The site on ElbB, a bacterial isoprenoid biosynthesis glyoxalase, posed a problem of mixed chemistry. Phenylalanines, methionines and small aliphatic residues lay among charged side chains and loops with exposed backbone, so a binder had to cover greasy surface while accommodating the polar groups around it. All structures and binding outcomes here were predicted by computation, and none came from an experiment.

Target sequence: MPRIALVLSGCGFMDGSEIHESVSCLIHLSRHGAEVSCFAPDKPQAAVVNHATGKPAGSESRNVLVESARIARGKIRPLRELRAAGFDAVVFPGGFGAAKNLSNFATAGAACEVDADTARAIKEFHAAGKPVGLCCIAPVLAARVLGTKAGGPGVSVTVGNDEGVAKAIVGMGSTHADRAVNQSHIDVRNRVVTAPAYMYGDAPVHDVFDGIGEMIDGVIERVTAAASTRGQSRSSRFVSSADDPYFTYHPPGGSD

Starting design, a 64-residue minibinder: MNLSRDELEHLVDIFLFFWKPQAGGNPDYFDLLVEESRRYFEDNGITEEDFEEFLRILRRRAAE

In the starting model, the binder's first helix laid I14, F17 and F18 across a hydrophobic patch that included target F96, F105, I137 and V165. Its second helix ran past target P56, K100 and T107. A script chose the mutations, each made on the working design, meaning the best one so far.

Trial 1 made K20->R in the first helix, where the lysine had no lasting contact with the target. Predicted affinity fell sharply, and the variant could not be placed reliably on ElbB. The charge was unchanged, and the contacts did not explain the loss.

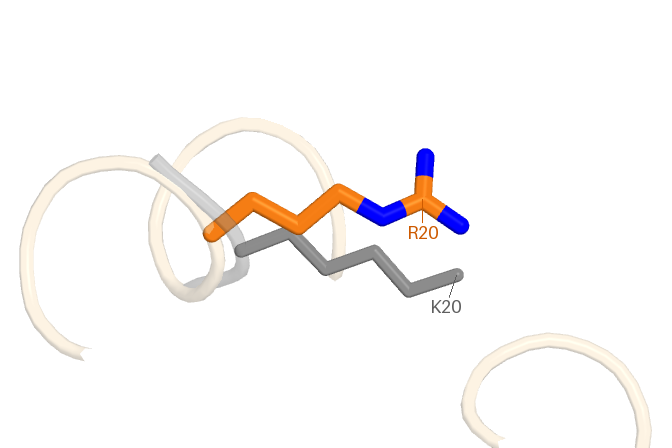
Binder K20->R, with no target residue near enough to draw; close-ups show the old side chain in gray, the new one in orange and target residues in blue. Dashes in these pictures mark polar contacts in a single prediction; the description keeps to bonds found in a majority of the models.

Trial 2 tested Q22->I, replacing a first-helix glutamine that rested against target F96. The mutation was predicted to be strongly deleterious. No dependable binding geometry emerged, but a stiff, beta-branched side chain may have been a poor substitute for a flexible one with a polar tip.

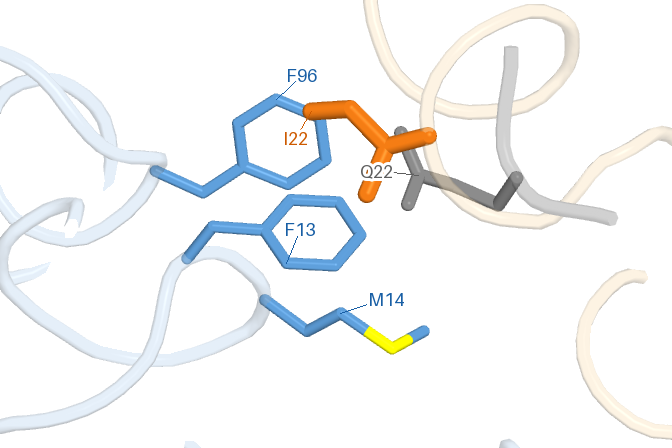
Binder Q22->I, overlaid on the earlier pose, beside target F13, M14 and F96.

In trial 3, L11->F changed a first-helix leucine that touched target A108. Predicted affinity was much lower, and the binder's placement became uncertain. Alanine leaves a partner close to the backbone, so there was possibly too little room for a ring.

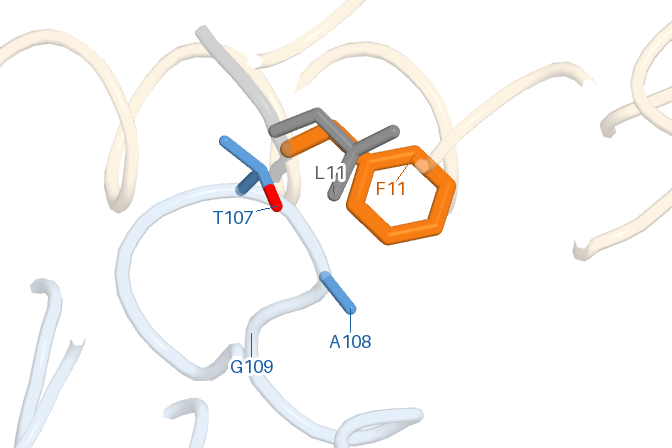
Binder L11->F with target T107, A108 and G109.

Trial 4 introduced E36->S in the second helix, where the glutamate formed a salt bridge with target K100. A large fall in predicted affinity followed, leaving the starting sequence as the working design. The variant had no well-defined bound position, plausibly because serine lacked the charge and reach to pair with the lysine.

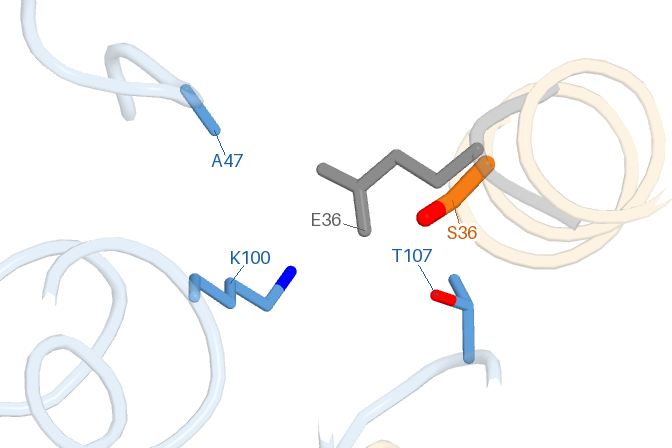
Binder E36->S, overlaid on the earlier pose, with target A47, K100 and T107.

Trial 5 made N2->S in the binder's N-terminal loop, where the asparagine had no regular target partner. Predicted affinity rose, and the mutation was carried forward. Serine had no such partner either, so any benefit was presumably indirect, perhaps through the start of the first helix.

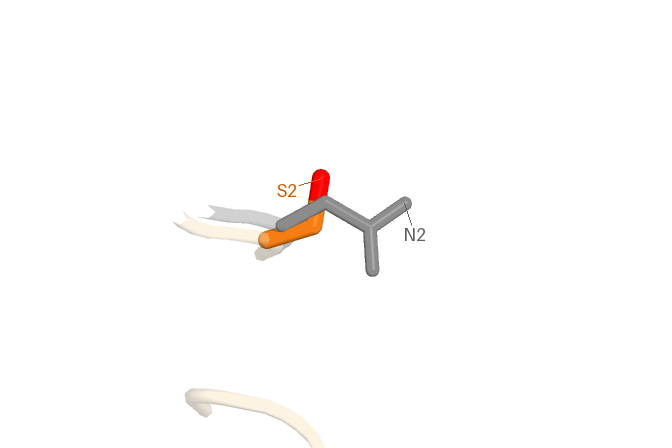
Binder N2->S, with no target residue close enough to show.

Trial 6 tested L33->Q at a second-helix leucine that only grazed target K100. It was predicted to be beneficial and joined the working design. The glutamine hydrogen-bonded to K100 and to the backbone of target A106. An amide can both donate and accept hydrogen bonds, which probably suited this polar spot better than a hydrocarbon did.

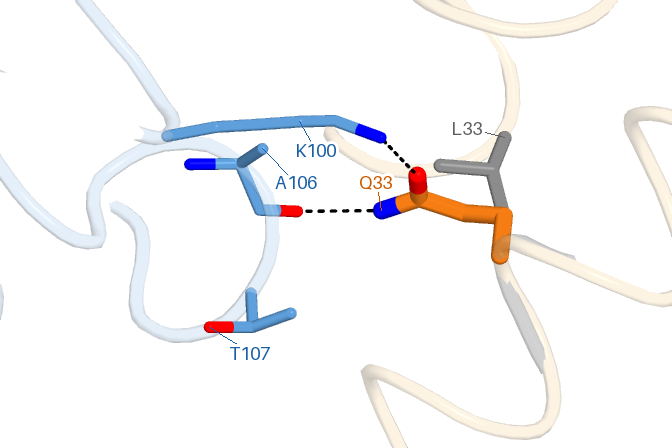
Binder L33->Q with target K100, A106 and T107.

In trial 7, L32->F replaced the neighbouring leucine, which lay against target A47 and P56. Predicted affinity was lower. Phenylalanine kept those partners and the first helix gained some packing, but binder Q22 lost a hydrogen bond it had acquired to the backbone of target Y198, and binder Y29 left target F96. The larger side chain may have shifted how the binder sat.

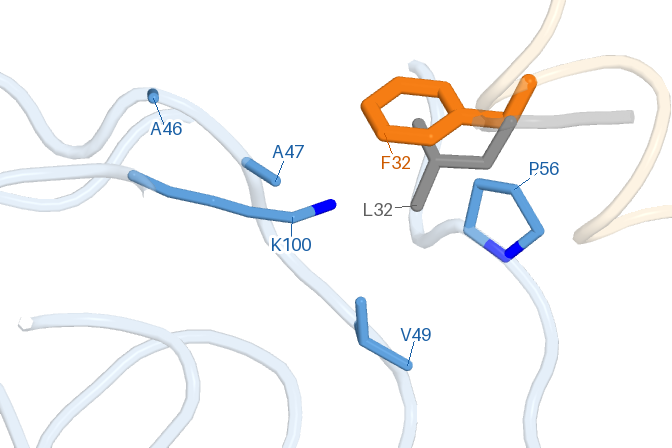
Binder L32->F among target A46, A47, V49, P56 and K100.

Trial 8 made Q33->S, exchanging the glutamine that bonded to target K100 and A106. Predicted affinity fell steeply. Serine held no persistent contact, while binder Y29 slipped from target M14 and F96 toward P56. Polarity alone seemed insufficient without the length to reach across.

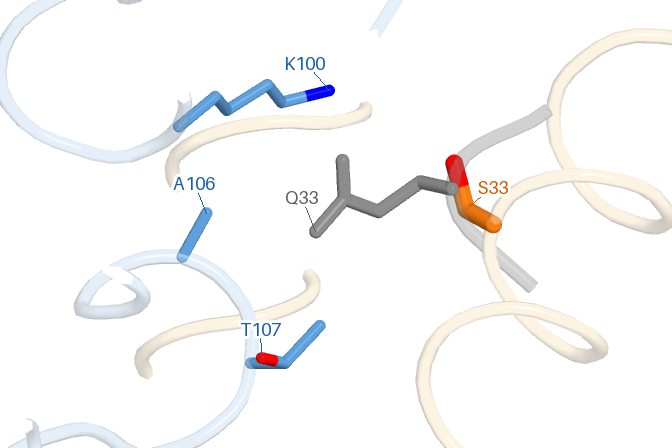
Binder Q33->S beside target K100, A106 and T107.

Trial 9 replaced the same hydrogen-bonding glutamine through Q33->R. This was predicted to be highly deleterious, and Q33 stayed. Arginine still reached the A106 backbone but brought its positive charge close to target K100. Repulsion was the likely cost, and new salt bridges from binder K20 and D28 to target D162 and K55, respectively, did not make up for it.

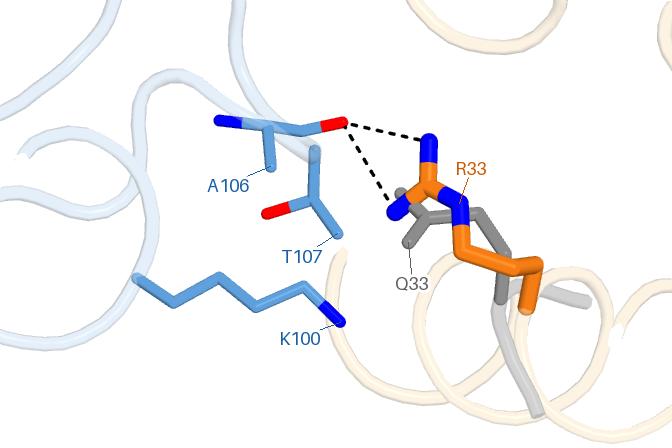
Binder Q33->R near target K100, A106 and T107.

Trial 10 introduced F18->L in the first helix, where the ring nestled among target F96, A99, F105, A106 and I137. Predicted affinity was far lower. Leucine retained only F96 and A106, suggesting that this hydrophobic pocket needed the size and flat face of an aromatic ring.

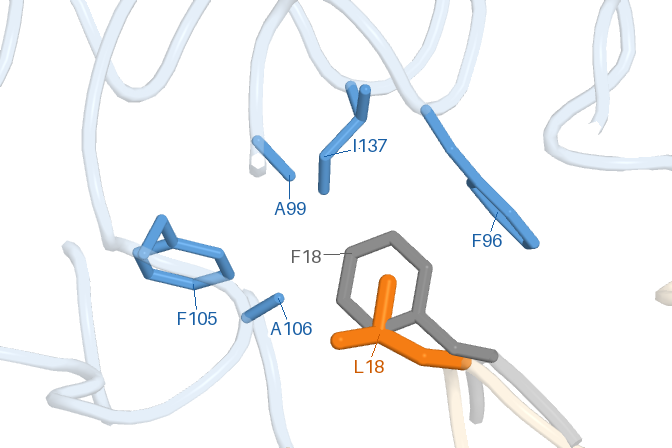
Binder F18->L among target F96, A99, F105, A106 and I137.

In trial 11, L32->H altered the leucine resting on target A47 and P56. Predicted affinity fell. Histidine touched only P56, and the contacts of binder Q22 with target Y198 and binder Y29 with target F96 disappeared, as they had with phenylalanine. A ring, whether polar or not, apparently fitted here less well than leucine.

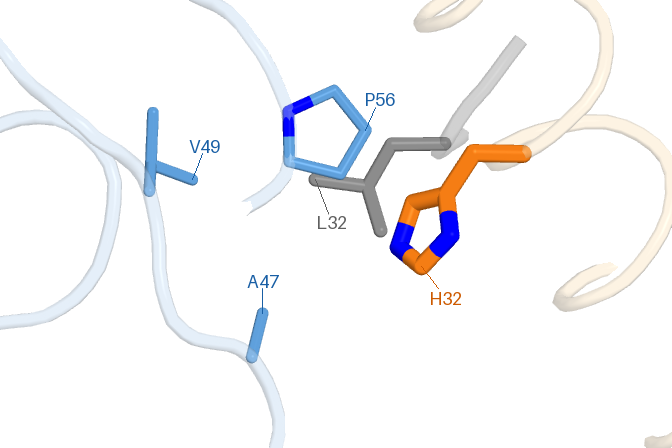
Binder L32->H with target A47, V49 and P56.

Trial 12 tested E36->T at the glutamate that both leaned on target K100 and paired with its charge. Predicted affinity fell a long way, and no trustworthy arrangement of the complex was found. As with serine, a short, neutral hydroxyl side chain seemed unable to replace the salt bridge.

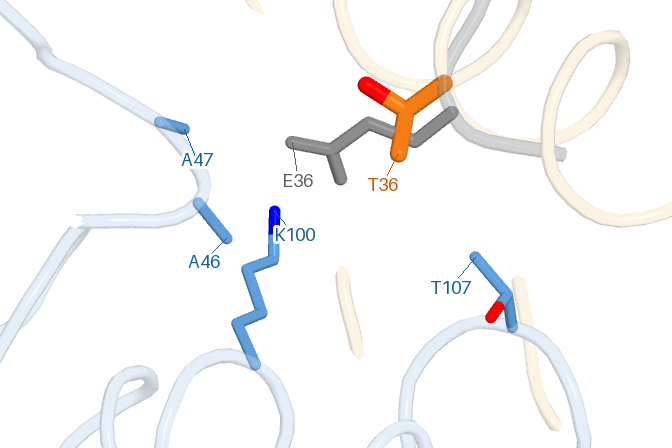
Binder E36->T, overlaid on the earlier pose, with target A46, A47, K100 and T107.

Trial 13 made P21->G at a first-helix proline that had no sustained contact with ElbB. Predicted affinity was higher, and the working design took on the glycine. It made no steady contact either, so the reason remained open. Proline distorts helices, and removing it may have let binder F18 and Q22 settle more comfortably.

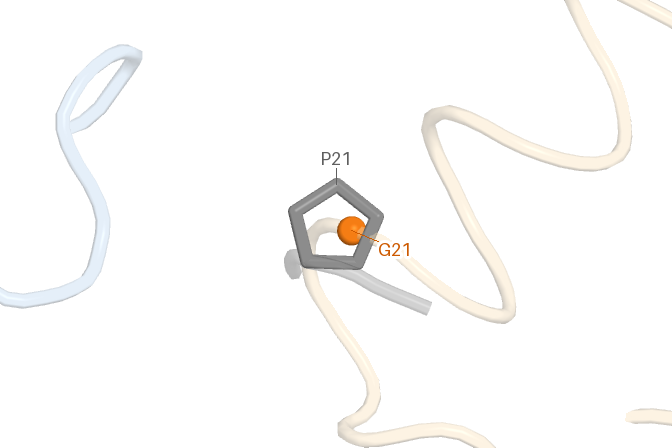
Binder P21->G, with no target residue within drawing distance.

Trial 14 introduced Q22->Y, where the glutamine touched target F96 and hydrogen-bonded to the Y198 backbone. The mutation was predicted to be deleterious. Tyrosine packed against target F13, F96 and C136 but gave up the hydrogen bond. Together with the isoleucine result, this suggested that a slender polar side chain served better here than added hydrophobic surface.

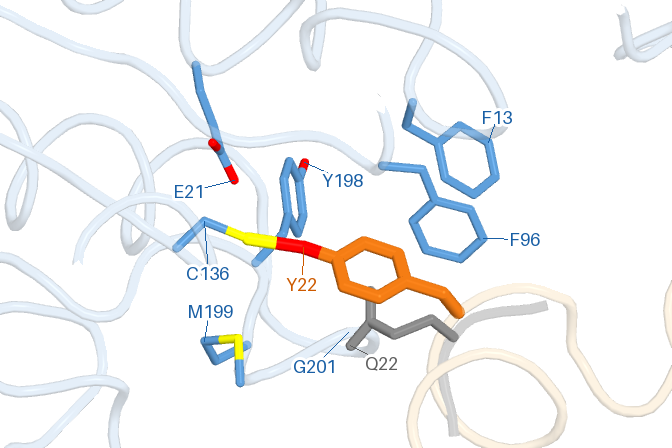
Binder Q22->Y with target residues including F13, F96, C136 and Y198.

In trial 15, Y29->I replaced a second-helix tyrosine that lay against target M14 and F96 and hydrogen-bonded to K100. The change was predicted to be roughly neutral and was not kept. Isoleucine contacted target M14 and V49, while the hydrogen bond from binder N26 moved from the backbone of target T53 to that of G54. The new packing may have offset what was lost.

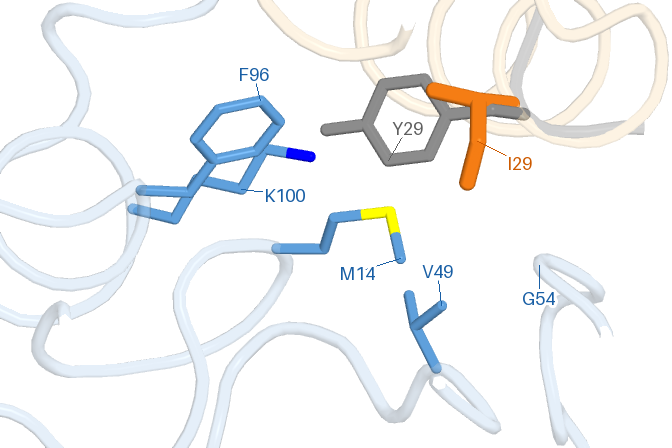
Binder Y29->I with target M14, V49, G54, F96 and K100.

Trial 16 tested D28->F at a second-helix aspartate lying alongside target K55. Predicted affinity was essentially unchanged, and the aspartate was retained. Phenylalanine also lay against K55, though binder N26 lost its packing with target G54. The aspartate had formed no steady salt bridge in the working design, which may explain why its charge was dispensable.

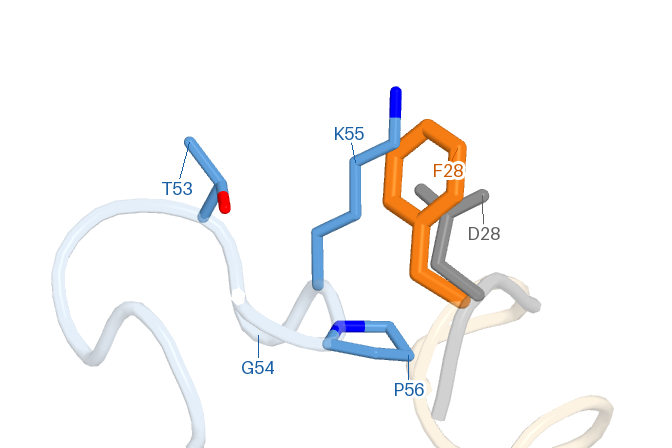
Binder D28->F beside target T53, G54, K55 and P56.

The best design overall carried N2->S/P21->G/L33->Q. Its predicted affinity was much higher than that of the start, and its interface was modelled with confidence.

Final sequence: MSLSRDELEHLVDIFLFFWKGQAGGNPDYFDLQVEESRRYFEDNGITEEDFEEFLRILRRRAAE

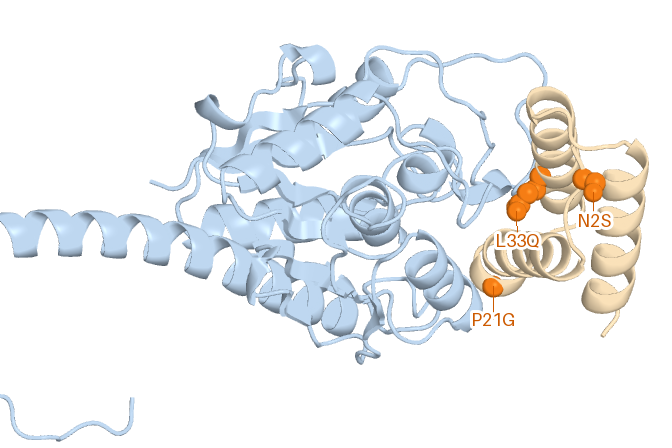
The whole final complex, with the target in pale blue, the binder in pale orange and side chains that differ from the start as orange spheres.

The predictions favored a binder that filled the hydrophobic patch and complemented target K100. On the first helix, that meant an aromatic F18 in the pocket around target F96, F105 and I137, with leucine at 11 and glutamine at 22. Binder H10, I14, F17, N26 and Y40 also lined the interface but were never varied. On the second helix, the preference was for glutamate at 36 to pair with K100, leucine at 32 and glutamine at 33, although the Q33 hydrogen bonds were not among the final model's steady contacts. Binder positions 28 and 29 each tolerated a hydrophobic replacement, whereas 2, 20 and 21 mattered despite having no steady contact when they were mutated. The predictions disfavored rings at binder positions 11 and 32, hydrophobic bulk at 22, a smaller side chain at 18, short hydroxyl residues at 33 and 36, arginine at 20, and a positive charge next to target K100.